The surface this nanobody covers is built from helices and loops, with exposed aromatic side chains and loop backbone lying beside several acidic residues. It belongs to a glutaredoxin domain-containing protein from Fusobacteriales.

Target sequence: MPKVYGSMLCPDCIEAKEYFEKVNYKYEFVNITESMQNLKEFLALRDNRREFQEVKKFGYIGIPAILTDDNKIILGDEVLEVK

Starting nanobody: EVQLVESGGGLVQAGDSLRLSCTASGRTSSIITVAWFRQAPGKEREFVSVIRWSGGPTDYADSVRGRFSISADSAKNTVYLQMNSLKPEDTAVYYCAVDVNFSSYRRYSEKKYDHWGQGTQVTVSS

A model of the two together, with the target as the first chain:
Amino acid sequence: MPKVYGSMLCPDCIEAKEYFEKVNYKYEFVNITESMQNLKEFLALRDNRREFQEVKKFGYIGIPAILTDDNKIILGDEVLEVK
Amino acid sequence: EVQLVESGGGLVQAGDSLRLSCTASGRTSSIITVAWFRQAPGKEREFVSVIRWSGGPTDYADSVRGRFSISADSAKNTVYLQMNSLKPEDTAVYYCAVDVNFSSYRRYSEKKYDHWGQGTQVTVSS
């Protein structure tokens, strides 16, 4: 099952959730503002995956982020294109 | 709130240079990035360039890379777009826009930017 890293404090994450419900995309939500453990899990991903290089370079957190079952990272506009 | 005013547009010949300015006021400490977009007659608005507000990283659309340069003067709350070697294809209304939301990264999409200037016309004659 894909993991979605995000927070309900994040407007883009709320938009993604609404889209996922619309298209019946199944996922496990990792709420990074709900526990330090969830935040550490996300930061380990963000700090080691090169898909986040531009995110970090320009000063963004990088959520919502999808980690797929086949270990791909989906960010940005592509989050709203999953099926 | 953030307010933006563009200036520096005009009519020039192919090969000329222009420098556009985008001056921000209001809650400027909330700005993450500043981007320039442009809209030619009958076309959709397209990304031109982006800079991190606090300085450093920049990026450019392929069509302008090497000719346009984006920079910031934090003392004046102003971002500049230096446009060199202008072509008739660069004719457009140029808009500056700011992103204040640090969570998601969609820098090429105009939907990411919540605050826009009124635009300044650049016309490049052949």

Every structure and effect described here is computed, not measured. Each variant is compared with the parent sequence, the best design so far. Substitutions are always in the binder, and numbering runs sequentially along each chain rather than following an antibody scheme.

## Variant 1

What does V50A/S104Q, in CDR2 and CDR3, do?

Result: Predicted binding is weaker. In the parent, V50 grazes target F58, while S104 hydrogen-bonds to target D12 and pairs its backbone with target I63. The variant has no reliable pose. Glutamine may be too long here, but the substitutions cannot be separated.

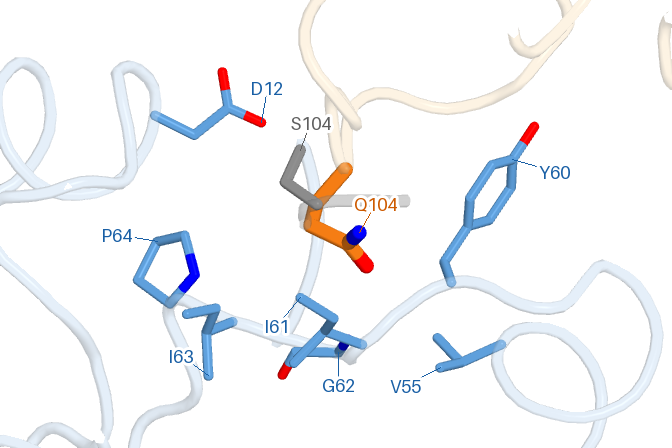
S104Q near target D12, G62 and I63, with the old side chain gray, the new one orange and target residues blue. Each close-up shows one of several predicted models, with close polar atoms joined by dashes; the text goes by what most predictions agree on, which may be fewer bonds.

## Variant 2

How does CDR1 respond to I32F/T33I?

Result: Predicted binding is about the same. Both original residues rest on target Y60. F32 extends that contact to target G59, while I33 lacks threonine's hydroxyl and loses the hydrogen bond to Y60. Gain and loss may cancel.

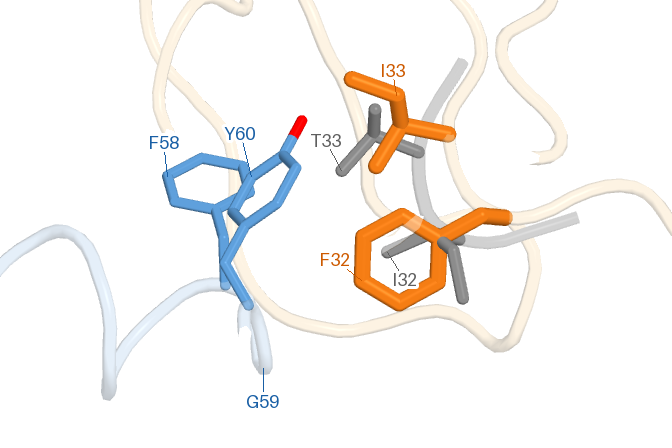
I32F/T33I beside target F58, G59 and Y60.

## Variant 3

What about R52A/T58V, both in CDR2?

Result: The prediction hardly moves. A52 gives up arginine's hydrogen bond to the target K57 backbone and most of its contact with target F58. Binder position 58 stays peripheral, and binder N101 gains a hydrogen bond to target D12. R52 appears dispensable here.

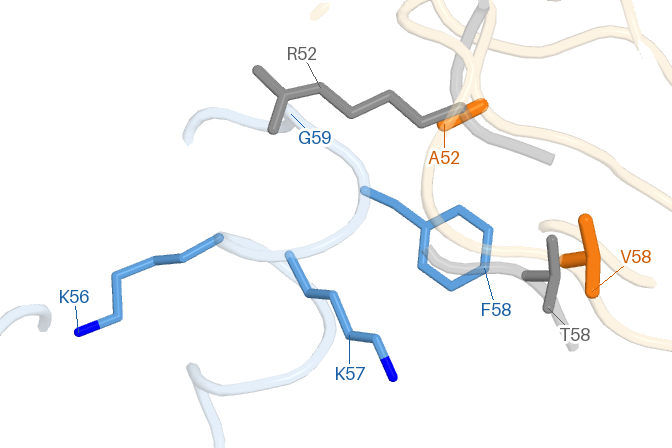
R52A/T58V near target K57 and F58.

## Variant 4

What follows from P57L in CDR2 with D99N in CDR3?

Result: The variant is predicted to bind more weakly. The parent's P57 lies against target K57 and F58, and its D99 hydrogen-bonds to target Y60. With no dependable pose, either the bulkier leucine or the lost charge could be responsible.

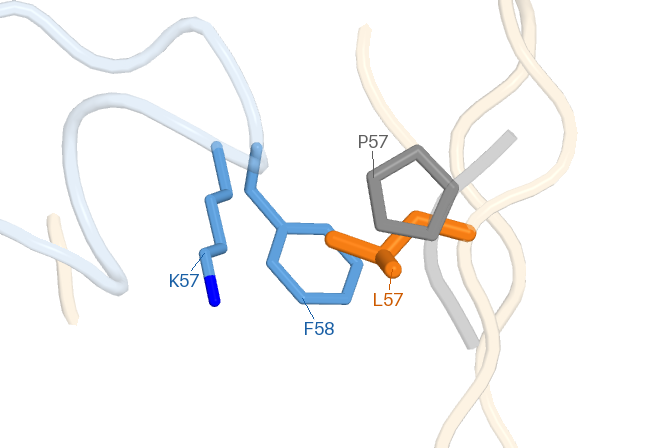
P57L beside target K57 and F58.

## Variant 5

How does D99M/S104H fare in CDR3?

Result: Predicted binding weakens. Two small polar side chains, hydrogen-bonded to target Y60 and D12 respectively, become larger ones, and the binder cannot be placed with confidence. Crowding at 104 would fit variant 1, though methionine is also a poor hydrogen-bond partner.

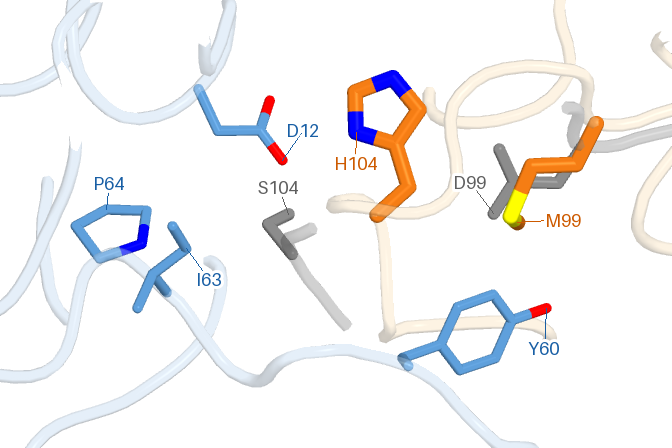
D99M/S104H near target D12, Y60 and I63.

## Variant 6

What happens with S54I in CDR2 and F102S in CDR3?

Result: Predicted binding holds level. Binder position 54 makes no lasting contact either way. S102 rests on target Y60 instead of I61, and binder S103 takes over the backbone hydrogen bond to I61. New backbone bonds to target D12 may help offset the missing ring.

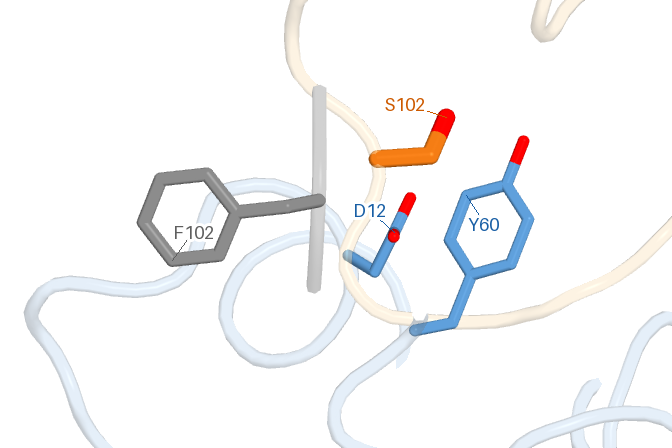
F102S near target D12 and Y60, with the old binder laid onto the new pose.

## Variant 7

What is the effect of Y105W/R106K in CDR3?

Result: Little changes in predicted binding. Y105 lies against target E54, V55, F58 and Y60, and tryptophan retains E54 and Y60. K106 still touches target D77 but loses arginine's salt bridges to D77 and E15. Preserving an aromatic ring and a positive charge may be enough.

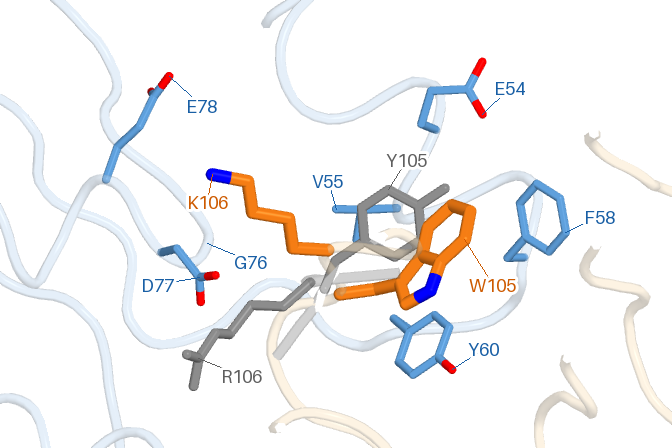
Y105W/R106K among target E54, F58, Y60 and D77.

## Variant 8

What does S104P/Y105P do to CDR3?

Result: This variant is predicted to bind more weakly. No trustworthy pose emerges. Consecutive prolines remove the hydroxyl that bonds to target D12 and the ring that meets target F58 and Y60. They may also distort the backbone that pairs with target I63.

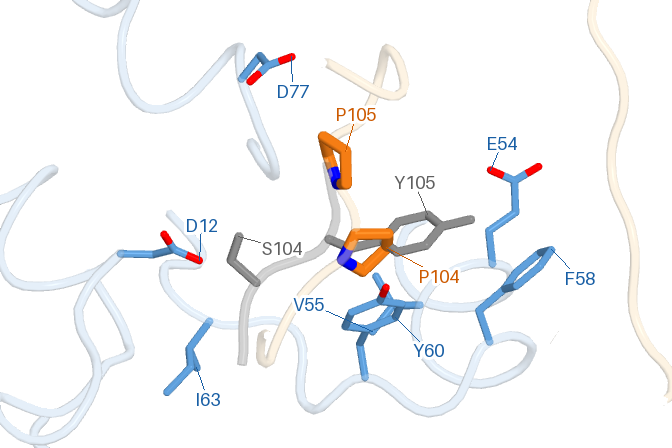
S104P/Y105P near target D12, F58, Y60 and I63, with the variant laid onto the earlier design's pose.

## Variant 9

How does D99N/N101L compare, again in CDR3?

Result: Predicted binding is essentially unchanged. N99 loses the hydrogen bond to target Y60, L101 only brushes target P11, and backbone bonds to target I61 and I63 drop away. The contacts do not explain this tolerance, but it points to P57L as the likelier problem in variant 4.

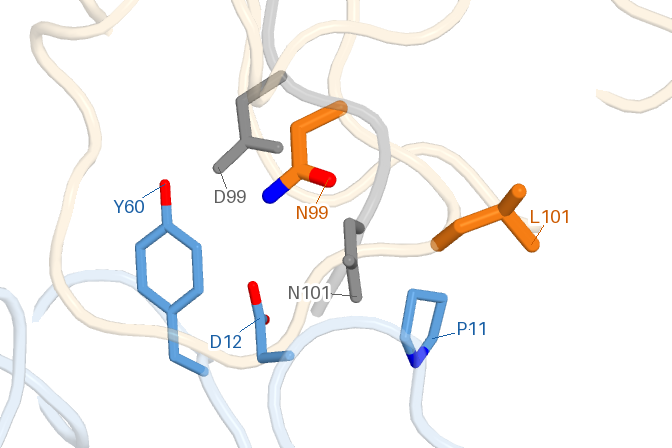
D99N/N101L near target P11, D12 and Y60.

## Variant 10

What comes of the CDR3 pair F102L/R107V?

Result: The variant is predicted to bind about as well as its parent. L102 preserves both the backbone bond and the side-chain contact with target I61. V107 trades a salt bridge to target E54 for contact with Y60. Neither the ring nor the charge looks essential.

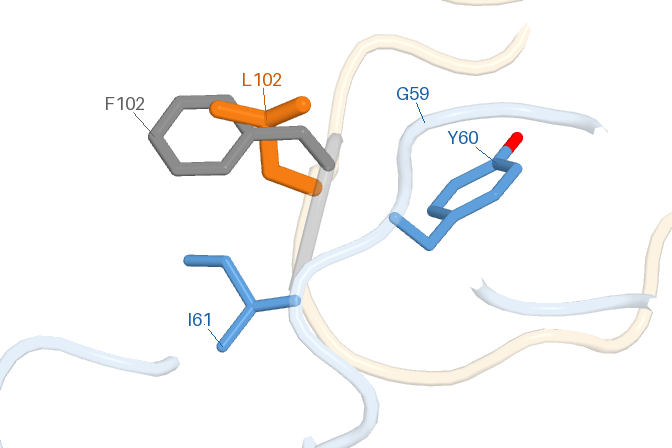
F102L beside target G59, Y60 and I61.

## Variant 11

What about T58S in CDR2 with S104A in CDR3?

Result: Predicted binding stays level. Binder position 58 still only skims target F58. A104 loses the hydrogen bond to target D12 but keeps the backbone bond to I63. Given the glutamine and histidine variants, small size seems to matter more here than the hydroxyl.

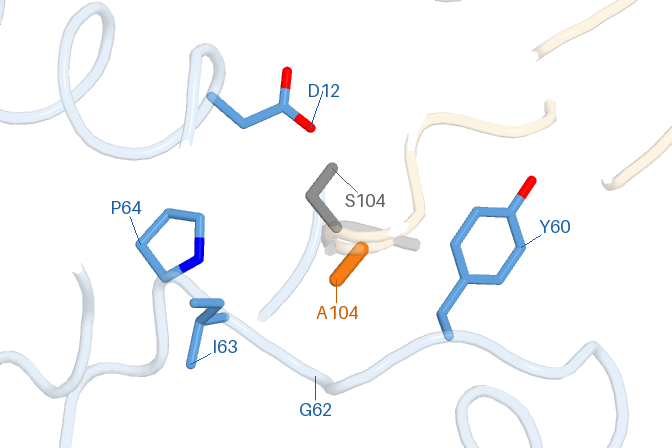
S104A near target D12, G62 and I63.

## Variant 12

How does T33A in CDR1 combine with N101D in CDR3?

Result: The variant is predicted to bind more tightly and becomes the parent. A33 loses threonine's hydrogen bond to target Y60. The formerly peripheral position 101 now puts a negative charge near target D12, and binder K112 loses its salt bridge to D12. These changes look unfavorable and do not explain the gain.

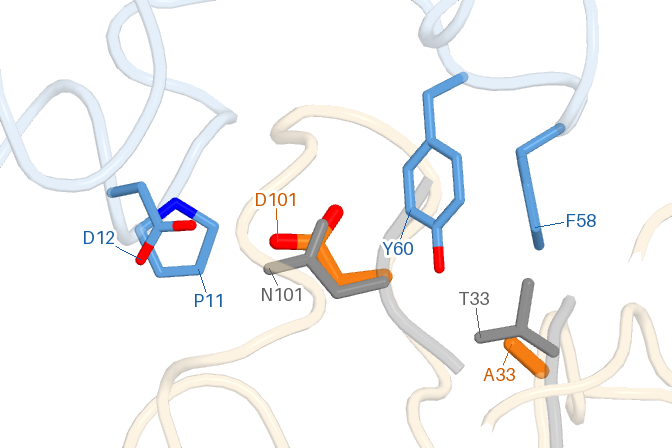
T33A/N101D near target P11, D12 and Y60.

## Variant 13

What does I32H/P57A, in CDR1 and CDR2, do?

Result: Predicted binding is much stronger, and both substitutions carry forward. Where isoleucine simply rested on target Y60, H32 touches G59 and Y60 and hydrogen-bonds to the target backbone at F58 and G59. A57 keeps proline's contacts with target K57 and F58. Histidine's polar ring is a plausible cause, although neither substitution is tested alone.

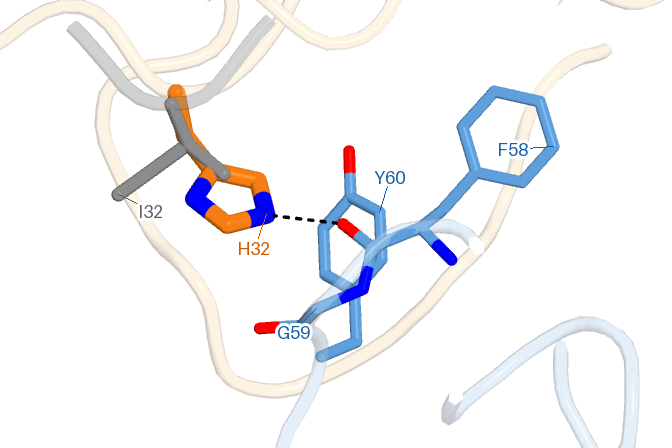
I32H beside target F58, G59 and Y60.

## Variant 14

What happens with Y105L/R107Y in CDR3?

Result: The variant is predicted to bind far more weakly. L105 touches target E54, V55 and Y60 but loses F58. Position 107, by now only grazing target D77, reaches F58 as tyrosine, while binder H32 loses its bond to target G59. A ring at 107 may be no replacement for one at 105.

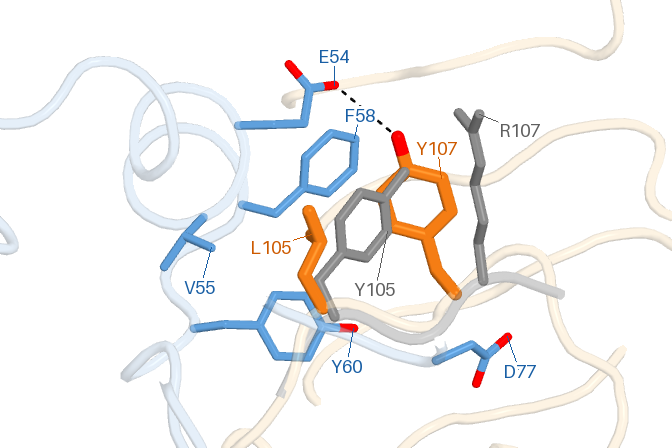
Y105L/R107Y among target E54, V55, F58 and Y60.

## Variant 15

How does A57P in CDR2 fare with D99L in CDR3?

Result: Predicted binding falls sharply. The pose becomes uncertain. Proline sat against target K57 and F58 in earlier parents, so suspicion falls on leucine, which cannot hydrogen-bond to target Y60. Reversing P57A may also undo part of the earlier gain.

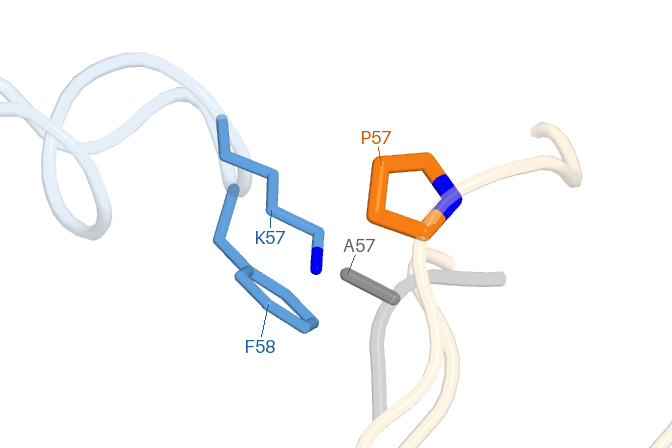
A57P beside target K57 and F58.

## Variant 16

What is the effect of F102P/S109N in CDR3?

Result: Predicted binding is stronger, making this the new parent. P102 gives up side-chain contact with target I61 but keeps the backbone bond. Where S109 grazed target D77, the longer N109 lies against it and forms a hydrogen bond. Binder H32 loses its bond to target G59. The new D77 contact, a stiffer loop or both could explain the gain.

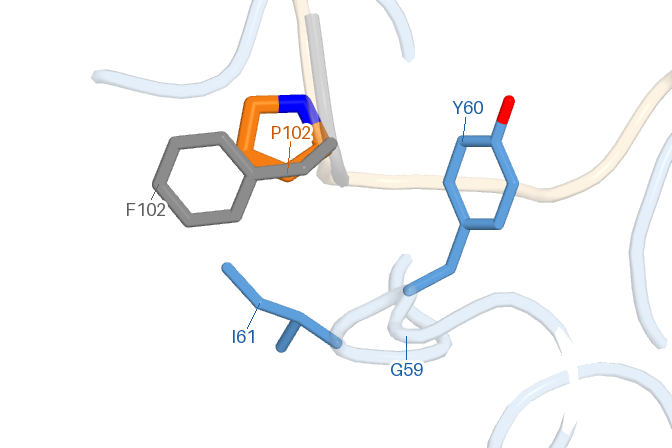
F102P beside target G59, Y60 and I61.

## Variant 17

What follows from D99S/Y105R in CDR3?

Result: Predicted binding is much weaker, and the parent stays. No reliable pose is found. Serine may be too short to reach target Y60, and arginine replaces the ring that sat against target E54, V55, F58 and Y60. Either could contribute.

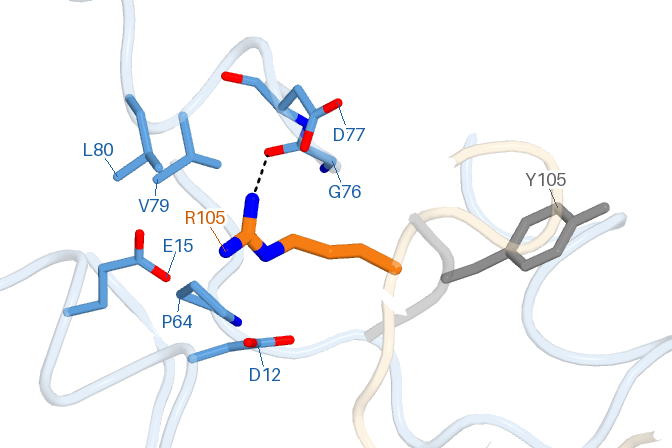
Y105R near target D12, E15 and D77.

## What this target wants

The best design is variant 16, which carries I32H/T33A/P57A/N101D/F102P/S109N and is predicted to bind much more tightly than the start, with a confidently modelled interface.

Final nanobody: EVQLVESGGGLVQAGDSLRLSCTASGRTSSIHAVAWFRQAPGKEREFVSVIRWSGGATDYADSVRGRFSISADSAKNTVYLQMNSLKPEDTAVYYCAVDVDPSSYRRYNEKKYDHWGQGTQVTVSS

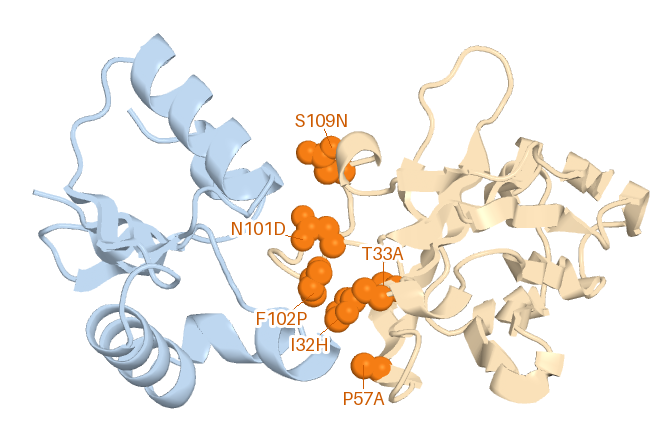
The final complex, with the target pale blue, the binder pale orange and side chains that differ from the start as orange spheres.

Around target F58 and Y60, the predictions favor an aromatic residue at binder position 105, a polar ring such as histidine at 32, and a compact residue at 57. Aspartate at 99 supplies a hydrogen bond to Y60, though asparagine is tolerated in one pairing.

Along target I61 to I63, binder residues 102 and 103 hold on largely through backbone hydrogen bonds. Position 102 accepts varied side chains, while 104 appears to need serine or alanine. The target's acidic D12, E15 and D77 are met by positive residues at binder 106 and 112 and a hydrogen-bond donor at 109. Binder A33 and D101 are favored together, for reasons the contacts leave open.

The predictions argue against bulky residues at 104, leucine at 57, consecutive prolines at 104 and 105, a nonaromatic residue at 105, and methionine, leucine or serine at 99. Since every variant changes two positions, these preferences remain inferences.